An exposed β-strand poses a two-part chemical problem: its backbone offers hydrogen bonds in a fixed register, while the surface around it mixes aromatic and charged side chains. The target here is a calcineurin-like phosphoesterase from a viral metagenome, and the binder is a 75-residue minibinder.

Target sequence: MEVAKWTAKYTNRNTEFHLHCLGDIHAGTKHCAEEKIKAKVKEIEKDPFAFWIGMGDYGEFITGNDPRWDIAVISDWVRPDDIAESQREWIVNLFRPIARKGIGLLEGNHEDAMRTHFKGDVQSHLCKDLGLPNLGYSCFVRLCFNRTKTDAQQFKCHFQHGSGSAITEGGKIQRLYRGLTAFDAHIYGMGHVHDVTSRNFPYLGLADNDEIKDLTRAAAITGCWVRTYSQGIRANYAEKKGYSPSRLGSPVFNIRPFYREITVEG

Starting binder: SPRRKRLRLKDQRTLVNLAEDGEPIEMTLYFVDASDWDLENMTPEERRQFDAQLDAVQPDDLTPEEIREEARAAQ

This is the structural model for those sequences.
Amino acid sequence: MEVAKWTAKYTNRNTEFHLHCLGDIHAGTKHCAEEKIKAKVKEIEKDPFAFWIGMGDYGEFITGNDPRWDIAVISDWVRPDDIAESQREWIVNLFRPIARKGIGLLEGNHEDAMRTHFKGDVQSHLCKDLGLPNLGYSCFVRLCFNRTKTDAQQFKCHFQHGSGSAITEGGKIQRLYRGLTAFDAHIYGMGHVHDVTSRNFPYLGLADNDEIKDLTRAAAITGCWVRTYSQGIRANYAEKKGYSPSRLGSPVFNIRPFYREITVEG
Amino acid sequence: SPRRKRLRLKDQRTLVNLAEDGEPIEMTLYFVDASDWDLENMTPEERRQFDAQLDAVQPDDLTPEEIREEARAAQ
């Protein structure tokens, strides 16, 4: 588990910051929605209020020895003689325009499998090439928003790649509740499940002036950029299992620090 | 004497963006070494000390040149 502190100095009371969660891209399969993730990267690049965290599973990183290997679904740009290197290079080129806006990169199951089973440390190489902190499997991030000497607002985030299977709506919601109750955080995010599920949780507190105040916590499953069903492409594991179509994309945590407002959309 | 638990700065990076009205937005990332701390098994007192040290994290000894270079690169 790693710790980071992110600080913004700004002037306008109405400023809204946009925290993006980018993961479960699975670059290297033809089922990857490459144009959609590229468009998202351009959106973040153009937005002066955007920052982001990598949620893991950036590449497919599946080799011929994996039961999920299927040469018919490998992207045309993957070099057969260096599957990991070609995918790593593609991911580096994808993120390079927004690297300076990144908090860091979490490690996903695919990156971990490369290190564990094939002694290839893709995660460390990605972090080195992009100049981003290696956040491991989970992290805390403290967000500090400083407008004036007397207006400073802090929020706590917990992010993890995630694990296990949660294909039911109830299971997904339960994981979000656990994330906000198990960790001292205003924002919780988990990937892995390949779904965009977000929830704003009302929270009442007692202010130091003895007034009841509304607080908001936000949590999300951070989505994916790989299709379950792709026209004219051989079925992947998800289609063969009959999974529901995934909604491609990722959530955005919108933070208005002066108002202490957090909302998640996605 | 017992070794004191400390948070240490591992890396720092500053980015300056311009809003549409030309107002600067300065963003700084601090990546900290928390290896002295058992993050899963802290007592309430250890938690308070950890939080106080994390609140006190500030730019390490950047030279005037490094500060100018960070600001220039962000423009």
């Amino acid at each position: 588990m790693e710790v980071a502190k992110w600080t913004a100095k700004y002037t306008n009371r109405n400023t809204e910051f946009h925290l993006h969660c980018l993961g479960d891209i699975h670059a290297g399969t033809k089922h990857c929605a490459e144009e959609k993730i590229k468009a998202k990267v351009k959106e973040i690049e153009k937005d002066p209020f955007a920052f982001w965290i990598g949620m893991g599973d950036y590449g497919e990183f599946i080799t011929g020895n994996d039961p999920r290997w299927d040469i018919a679904v490998i992207s045309d740009w993957v070099r057969p003689d260096d599957i990991a290197e070609s995918q790593r290079e593609w991911i580096v080129n994808l993120f390079r325009p927004i690297a300076r806006k990144g908090i860091g990169l979490l490690e996903g199951n695919h990156e971990d499998a490369m290190r564990t089973h094939f002694k290839g440390d893709v995660q460390s190489h990605l972090c080195k090439d992009l100049g981003l902190p290696n956040l491991g499997y989970s992290c805390f991030v403290r967000l500090c928003f400083n407008r004036t000497k007397t207006d400073a607002q802090q929020f706590k985030c917990h992010f993890q790649h995630g694990s296990g299977s949660a294909i039911t709506e109830g299971g997904k919601i339960q994981r979000l509740y656990r994330g906000l109750t198990a960790f001292d955080a205003h924002i919780y995010g988990m990937g892995h499940v390949h779904d965009v599920t977000s929830r704003n949780f009302p929270y009442l507190g007692l202010a130091d002036n003895d007034e009841i105040k509304d607080l908001t916590r936000a949590a999300a499953i951070t989505g994916c950029w790989v299709r379950t069903y792709s026209q004219g492409i051989r079925a992947n594991y998800a289609e063969k299992k009959g999974y529901s179509p995934s909604r491609l994309g990722s959530p955005v945590f919108n933070i208005r620090p002066f108002y202490r407002e957090i909302t998640v959309e996605g | 004497s017992p070794r004191r638990k400390r948070l240490r700065l591992k890396d720092q990076r500053t980015l300056v963006n311009l809003a549409e009205d030309g107002e600067p937005i300065e963003m700084t990332l601090y990546f900290v070494d928390a290896s002295d701390w058992d993050l899963e098994n802290m007592t309430p007192e250890e938690r308070r000390q950890f939080d106080a040290q994390l609140d006190a994290v500030q730019p390490d000894d950047l030279t005037p040149e490094e500060i100018r270079e960070e600001a220039r690169a962000a423009q």

All structures and outcomes here are computed, not measured. At the start, the binder's second strand pairs with the backbone of target Val3, Lys5, Thr7 and Lys9. Its first strand passes target Pro48 and Arg100, and its first helix meets target Arg142. Each trial makes a change to the incumbent, the best design so far.

Trial 1, substitution V32L: predicted to outperform the starting design. Both residues pair this second-strand position with the backbone of target Val3 and rest against its side chain. Leucine may fill the space better, but the unchanged contacts do not explain the gain. Leu32 is carried forward.

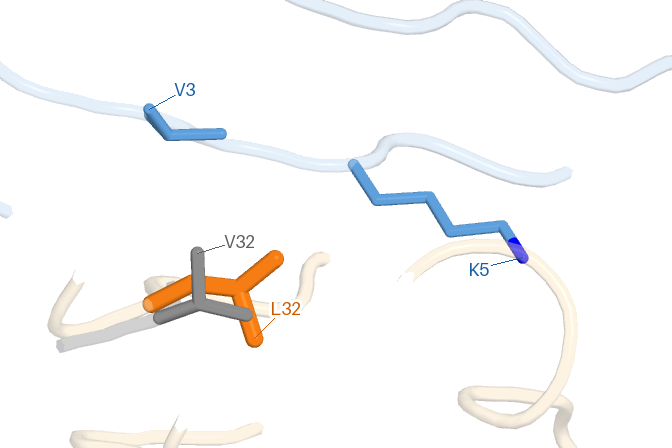
V32L beside target Val3 and Lys5, with the old side chain gray, the new one orange and target residues blue. Throughout, dashed lines are the polar contacts of just the one model drawn; the text goes by what most predictions agree on, which may be fewer bonds.

In trial 2, the F31K mutant looks like a large step backward in the prediction. Phe31, on the second strand, lies against target Glu2, Pro133 and Leu135; with lysine, the binder cannot be placed reliably. A charge probably suits this largely nonpolar patch poorly. Phe31 stays.

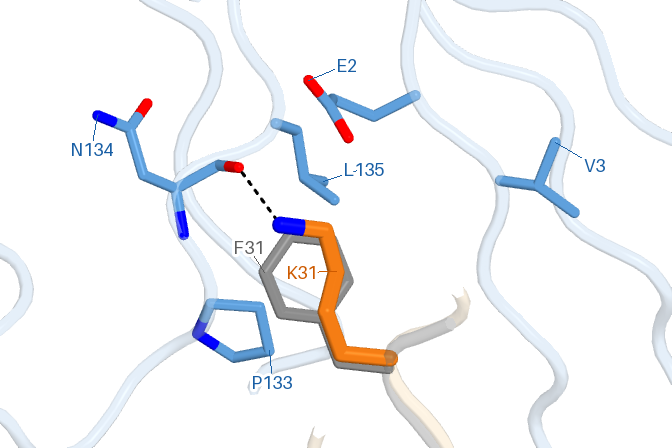
F31K with target Glu2, Pro133 and Leu135.

Trial 3, change L15T: predicted affinity is up. On the first strand, Leu15 touches target Arg100 and Lys101. Threonine keeps the Arg100 contact and hydrogen-bonds to its backbone, suggesting that a small polar group suits this spot. Binder Asn17 gains a hydrogen bond to target Arg100 and binder Asp61 a salt bridge to target Lys9, while binder Arg13 loses its bond to target Gly131. Thr15 is kept.

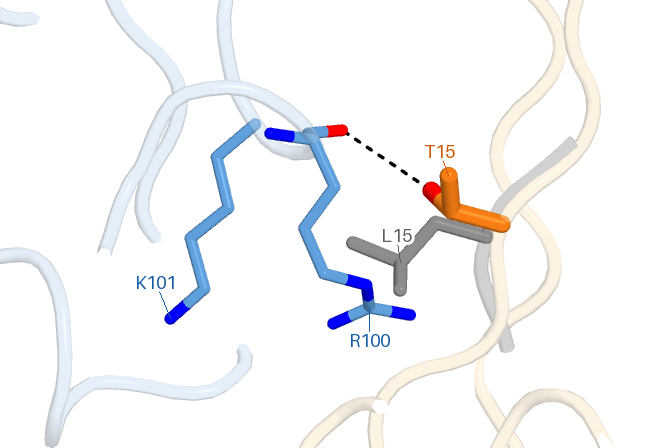
L15T beside target Arg100 and Lys101.

Trial 4, substitution L54R: computed to underperform the incumbent by far. Leu54, in the first helix, sits against target Lys5 and Arg142, and its backbone hydrogen-bonds to that lysine. The variant yields no dependable binding mode, plausibly because it brings a positive charge between two others. Leu54 stays.

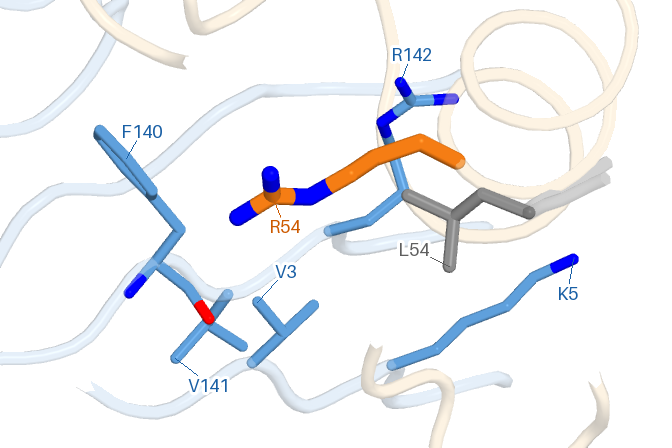
L54R laid onto the earlier design's pose, with target Val3, Lys5 and Arg142.

In trial 5, the E23I mutant looks like a wash in the model. Glu23, on the second strand, hydrogen-bonds to target Thr11, which isoleucine only grazes. That bond appears dispensable here. The incumbent keeps Glu23.

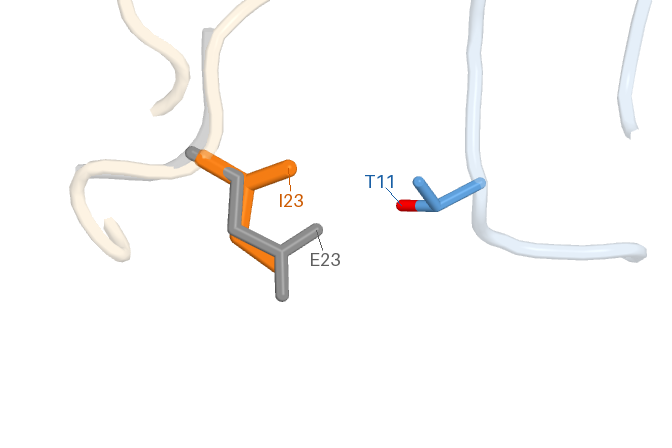
E23I beside target Thr11.

Trial 6, change E26Y: predicted affinity is down. Tyrosine preserves this second-strand position's backbone pairing and contact with target Lys9. However, binder Asp61 loses its salt bridge to that lysine, and binder Tyr30 loses contact with target Thr7. The bulky ring may disturb its surroundings. Glu26 stays.

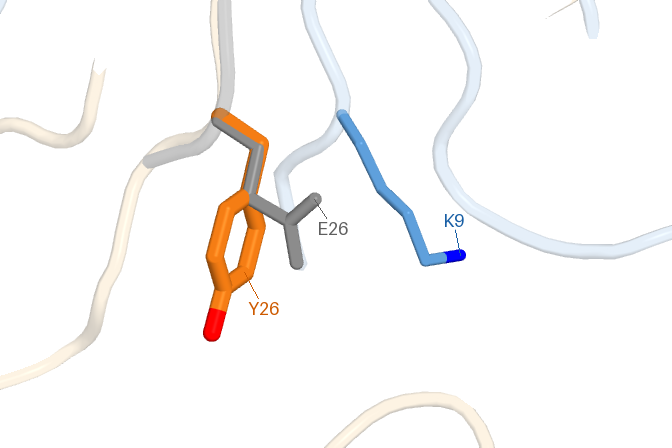
E26Y beside target Lys9.

Trial 7, substitution D55W: modelled as underperforming the incumbent. Asp55, in the first helix, forms a salt bridge with target Arg142. Tryptophan gives this up and makes a backbone hydrogen bond to target Lys5, while the bridge from binder Asp61 to target Lys9 also disappears. Lost charge pairing is the likely cost, and the change is dropped.

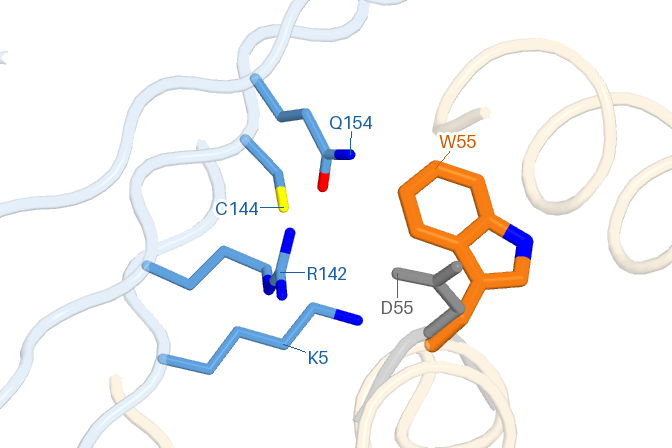
D55W with target Lys5, Arg142 and Gln154.

In trial 8, the F31L mutant looks like a step backward in the prediction. Leucine reaches target Pro133 but not Glu2 or Leu135. Binder Met27 and Tyr30 lose contact with target Phe17 and Thr7, respectively, although binder Arg13 gains bonds to the backbone of target Ala99 and Gly131. Taken with F31K, this suggests that the patch favors the ring's breadth as well as its nonpolar character. Phe31 stays.

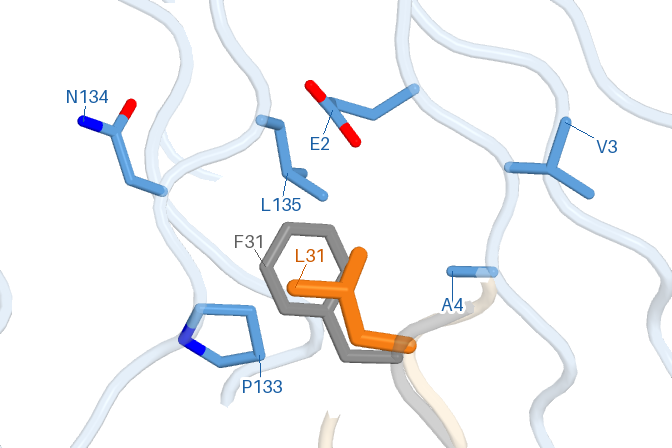
F31L with target Glu2, Pro133 and Leu135.

Trial 9, change E70D: predicted affinity is flat. Neither acid makes a lasting target contact from this second-helix position, so shortening the side chain presumably matters little. Glu70 remains.

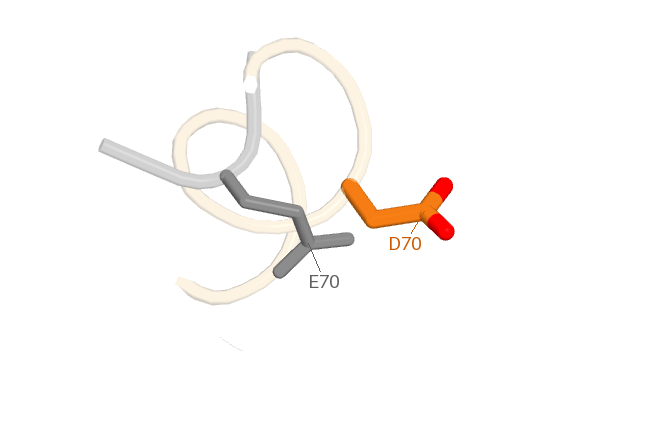
E70D, with no target residue near enough to draw.

Trial 10, substitution L29F: predicted to outperform the incumbent. Leu29, on the second strand, contacts target Trp6, Ile103 and Pro133. Phenylalanine leaves Pro133 but keeps the other two and adds target Phe51, Lys101 and Gly102, so the larger ring probably fills this hollow better. Binder Thr15 also gains a hydrogen bond to target Arg100, and binder Glu23 settles against target Thr11. Phe29 is carried forward.

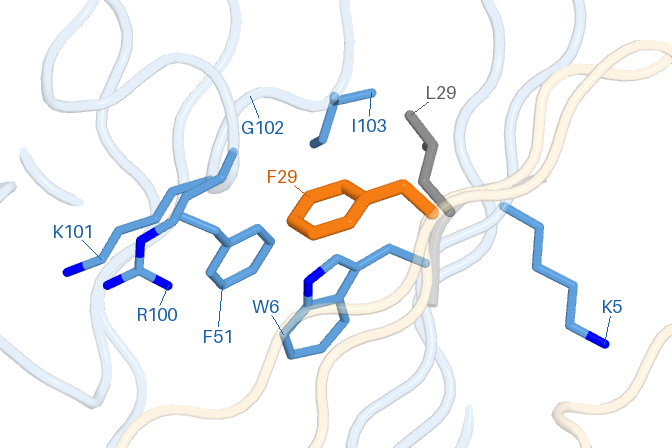
L29F among target Trp6, Phe51, Lys101, Gly102 and Ile103.

In trial 11, the M27W mutant looks like a major step backward in the model. Met27, on the same face of the strand as binder Phe29, fits among target Trp6, Phe17 and Phe49. Tryptophan exchanges Phe17 for target Ala50 and Phe51. Binder Glu26 gains a salt bridge to target Lys9, but hydrogen bonds to the target backbone vanish: binder Asn17 releases Pro48, and binder Glu23 releases Thr11 and Asn12. The rigid indole may wedge apart surfaces that flexible methionine lets close. Met27 stays.

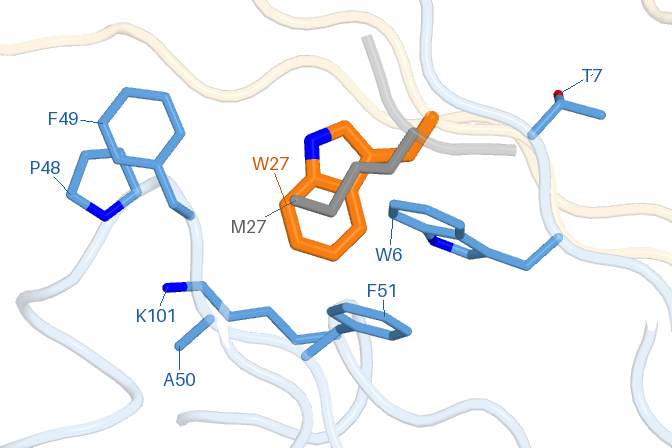
M27W among target Trp6, Phe49, Ala50 and Phe51.

Trial 12, change Y30F: predicted affinity is up. Either residue pairs the second strand with the backbone of target Lys5 and lays its ring against target Lys5 and Thr7. Elsewhere, binder Ala74 loses a backbone hydrogen bond to target Arg100. The hydroxyl seems unnecessary, but the contacts do not show why removing it helps. Phe30 is kept.

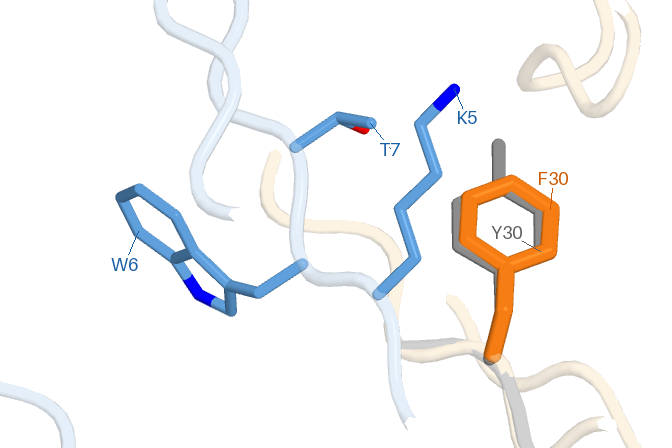
Y30F beside target Lys5, Trp6 and Thr7.

Trial 13, substitution E26Q: computed to match the incumbent. Glutamine retains the backbone pairing with target Lys9 but no longer leans on it. The negative charge thus appears optional, which points toward size or shape as the trouble with tyrosine. Glu26 remains.

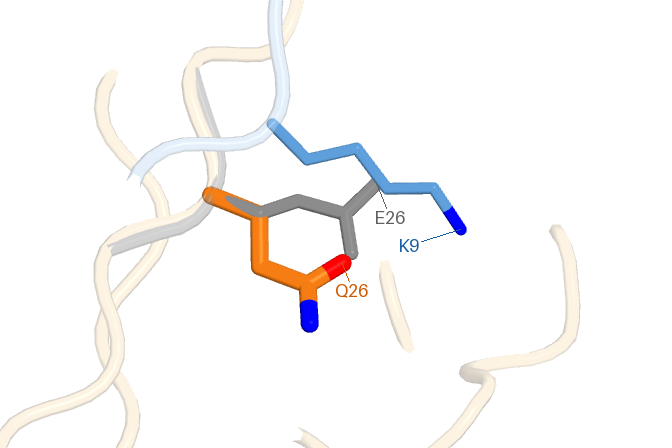
E26Q beside target Lys9.

In trial 14, the L54V mutant looks like a wash in the prediction. Valine loses the packing against target Lys5 yet keeps the backbone hydrogen bond to it and the contact with target Arg142. A smaller nonpolar residue seems tolerated where arginine is not. Leu54 remains.

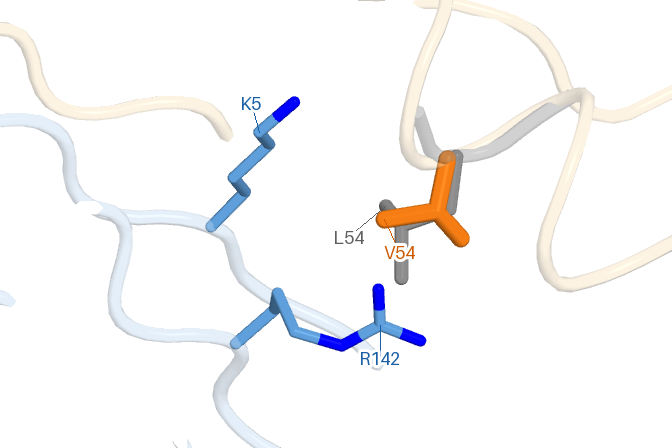
L54V with target Lys5 and Arg142.

The best design overall carries L15T/L29F/Y30F/V32L. It is predicted to bind far better than the start, with a confidently modelled interface.

Final binder: SPRRKRLRLKDQRTTVNLAEDGEPIEMTFFFLDASDWDLENMTPEERRQFDAQLDAVQPDDLTPEEIREEARAAQ

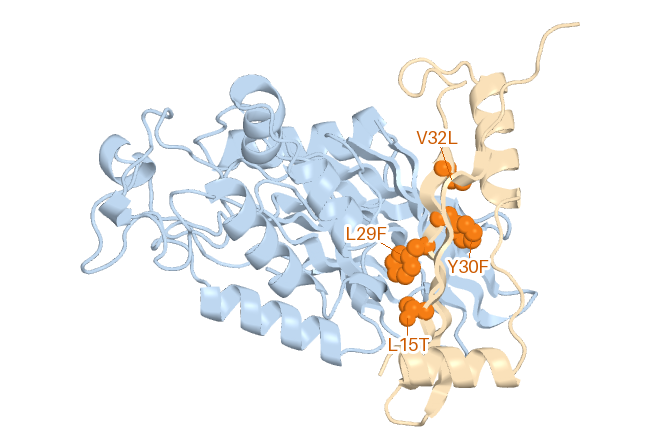
The final complex, with the target pale blue, the binder pale orange and side chains that differ from the start as orange spheres.

The predictions favor a binder strand whose positions 26, 28, 30 and 32 pair with the backbone of target Lys9, Thr7, Lys5 and Val3. On one face, they favor flexible methionine at 27 among the target's aromatics, and phenylalanine at both 29, against target Trp6 and Ile103, and 31, against target Pro133 and Leu135. On the other face, they prefer phenylalanine to tyrosine at 30 and leucine to valine at 32.

Around that strand, they favor small, polar threonine at binder position 15 beside target Arg100, an aliphatic residue at 54, and an acid at 55 facing target Arg142. Binder positions 23 and 70 tolerate the changes tried, and 26 accepts glutamine. The predictions argue against positive charge at 31 or 54, shrinking the ring at 31 to leucine, and bulky aromatics at 26, 27 or 55.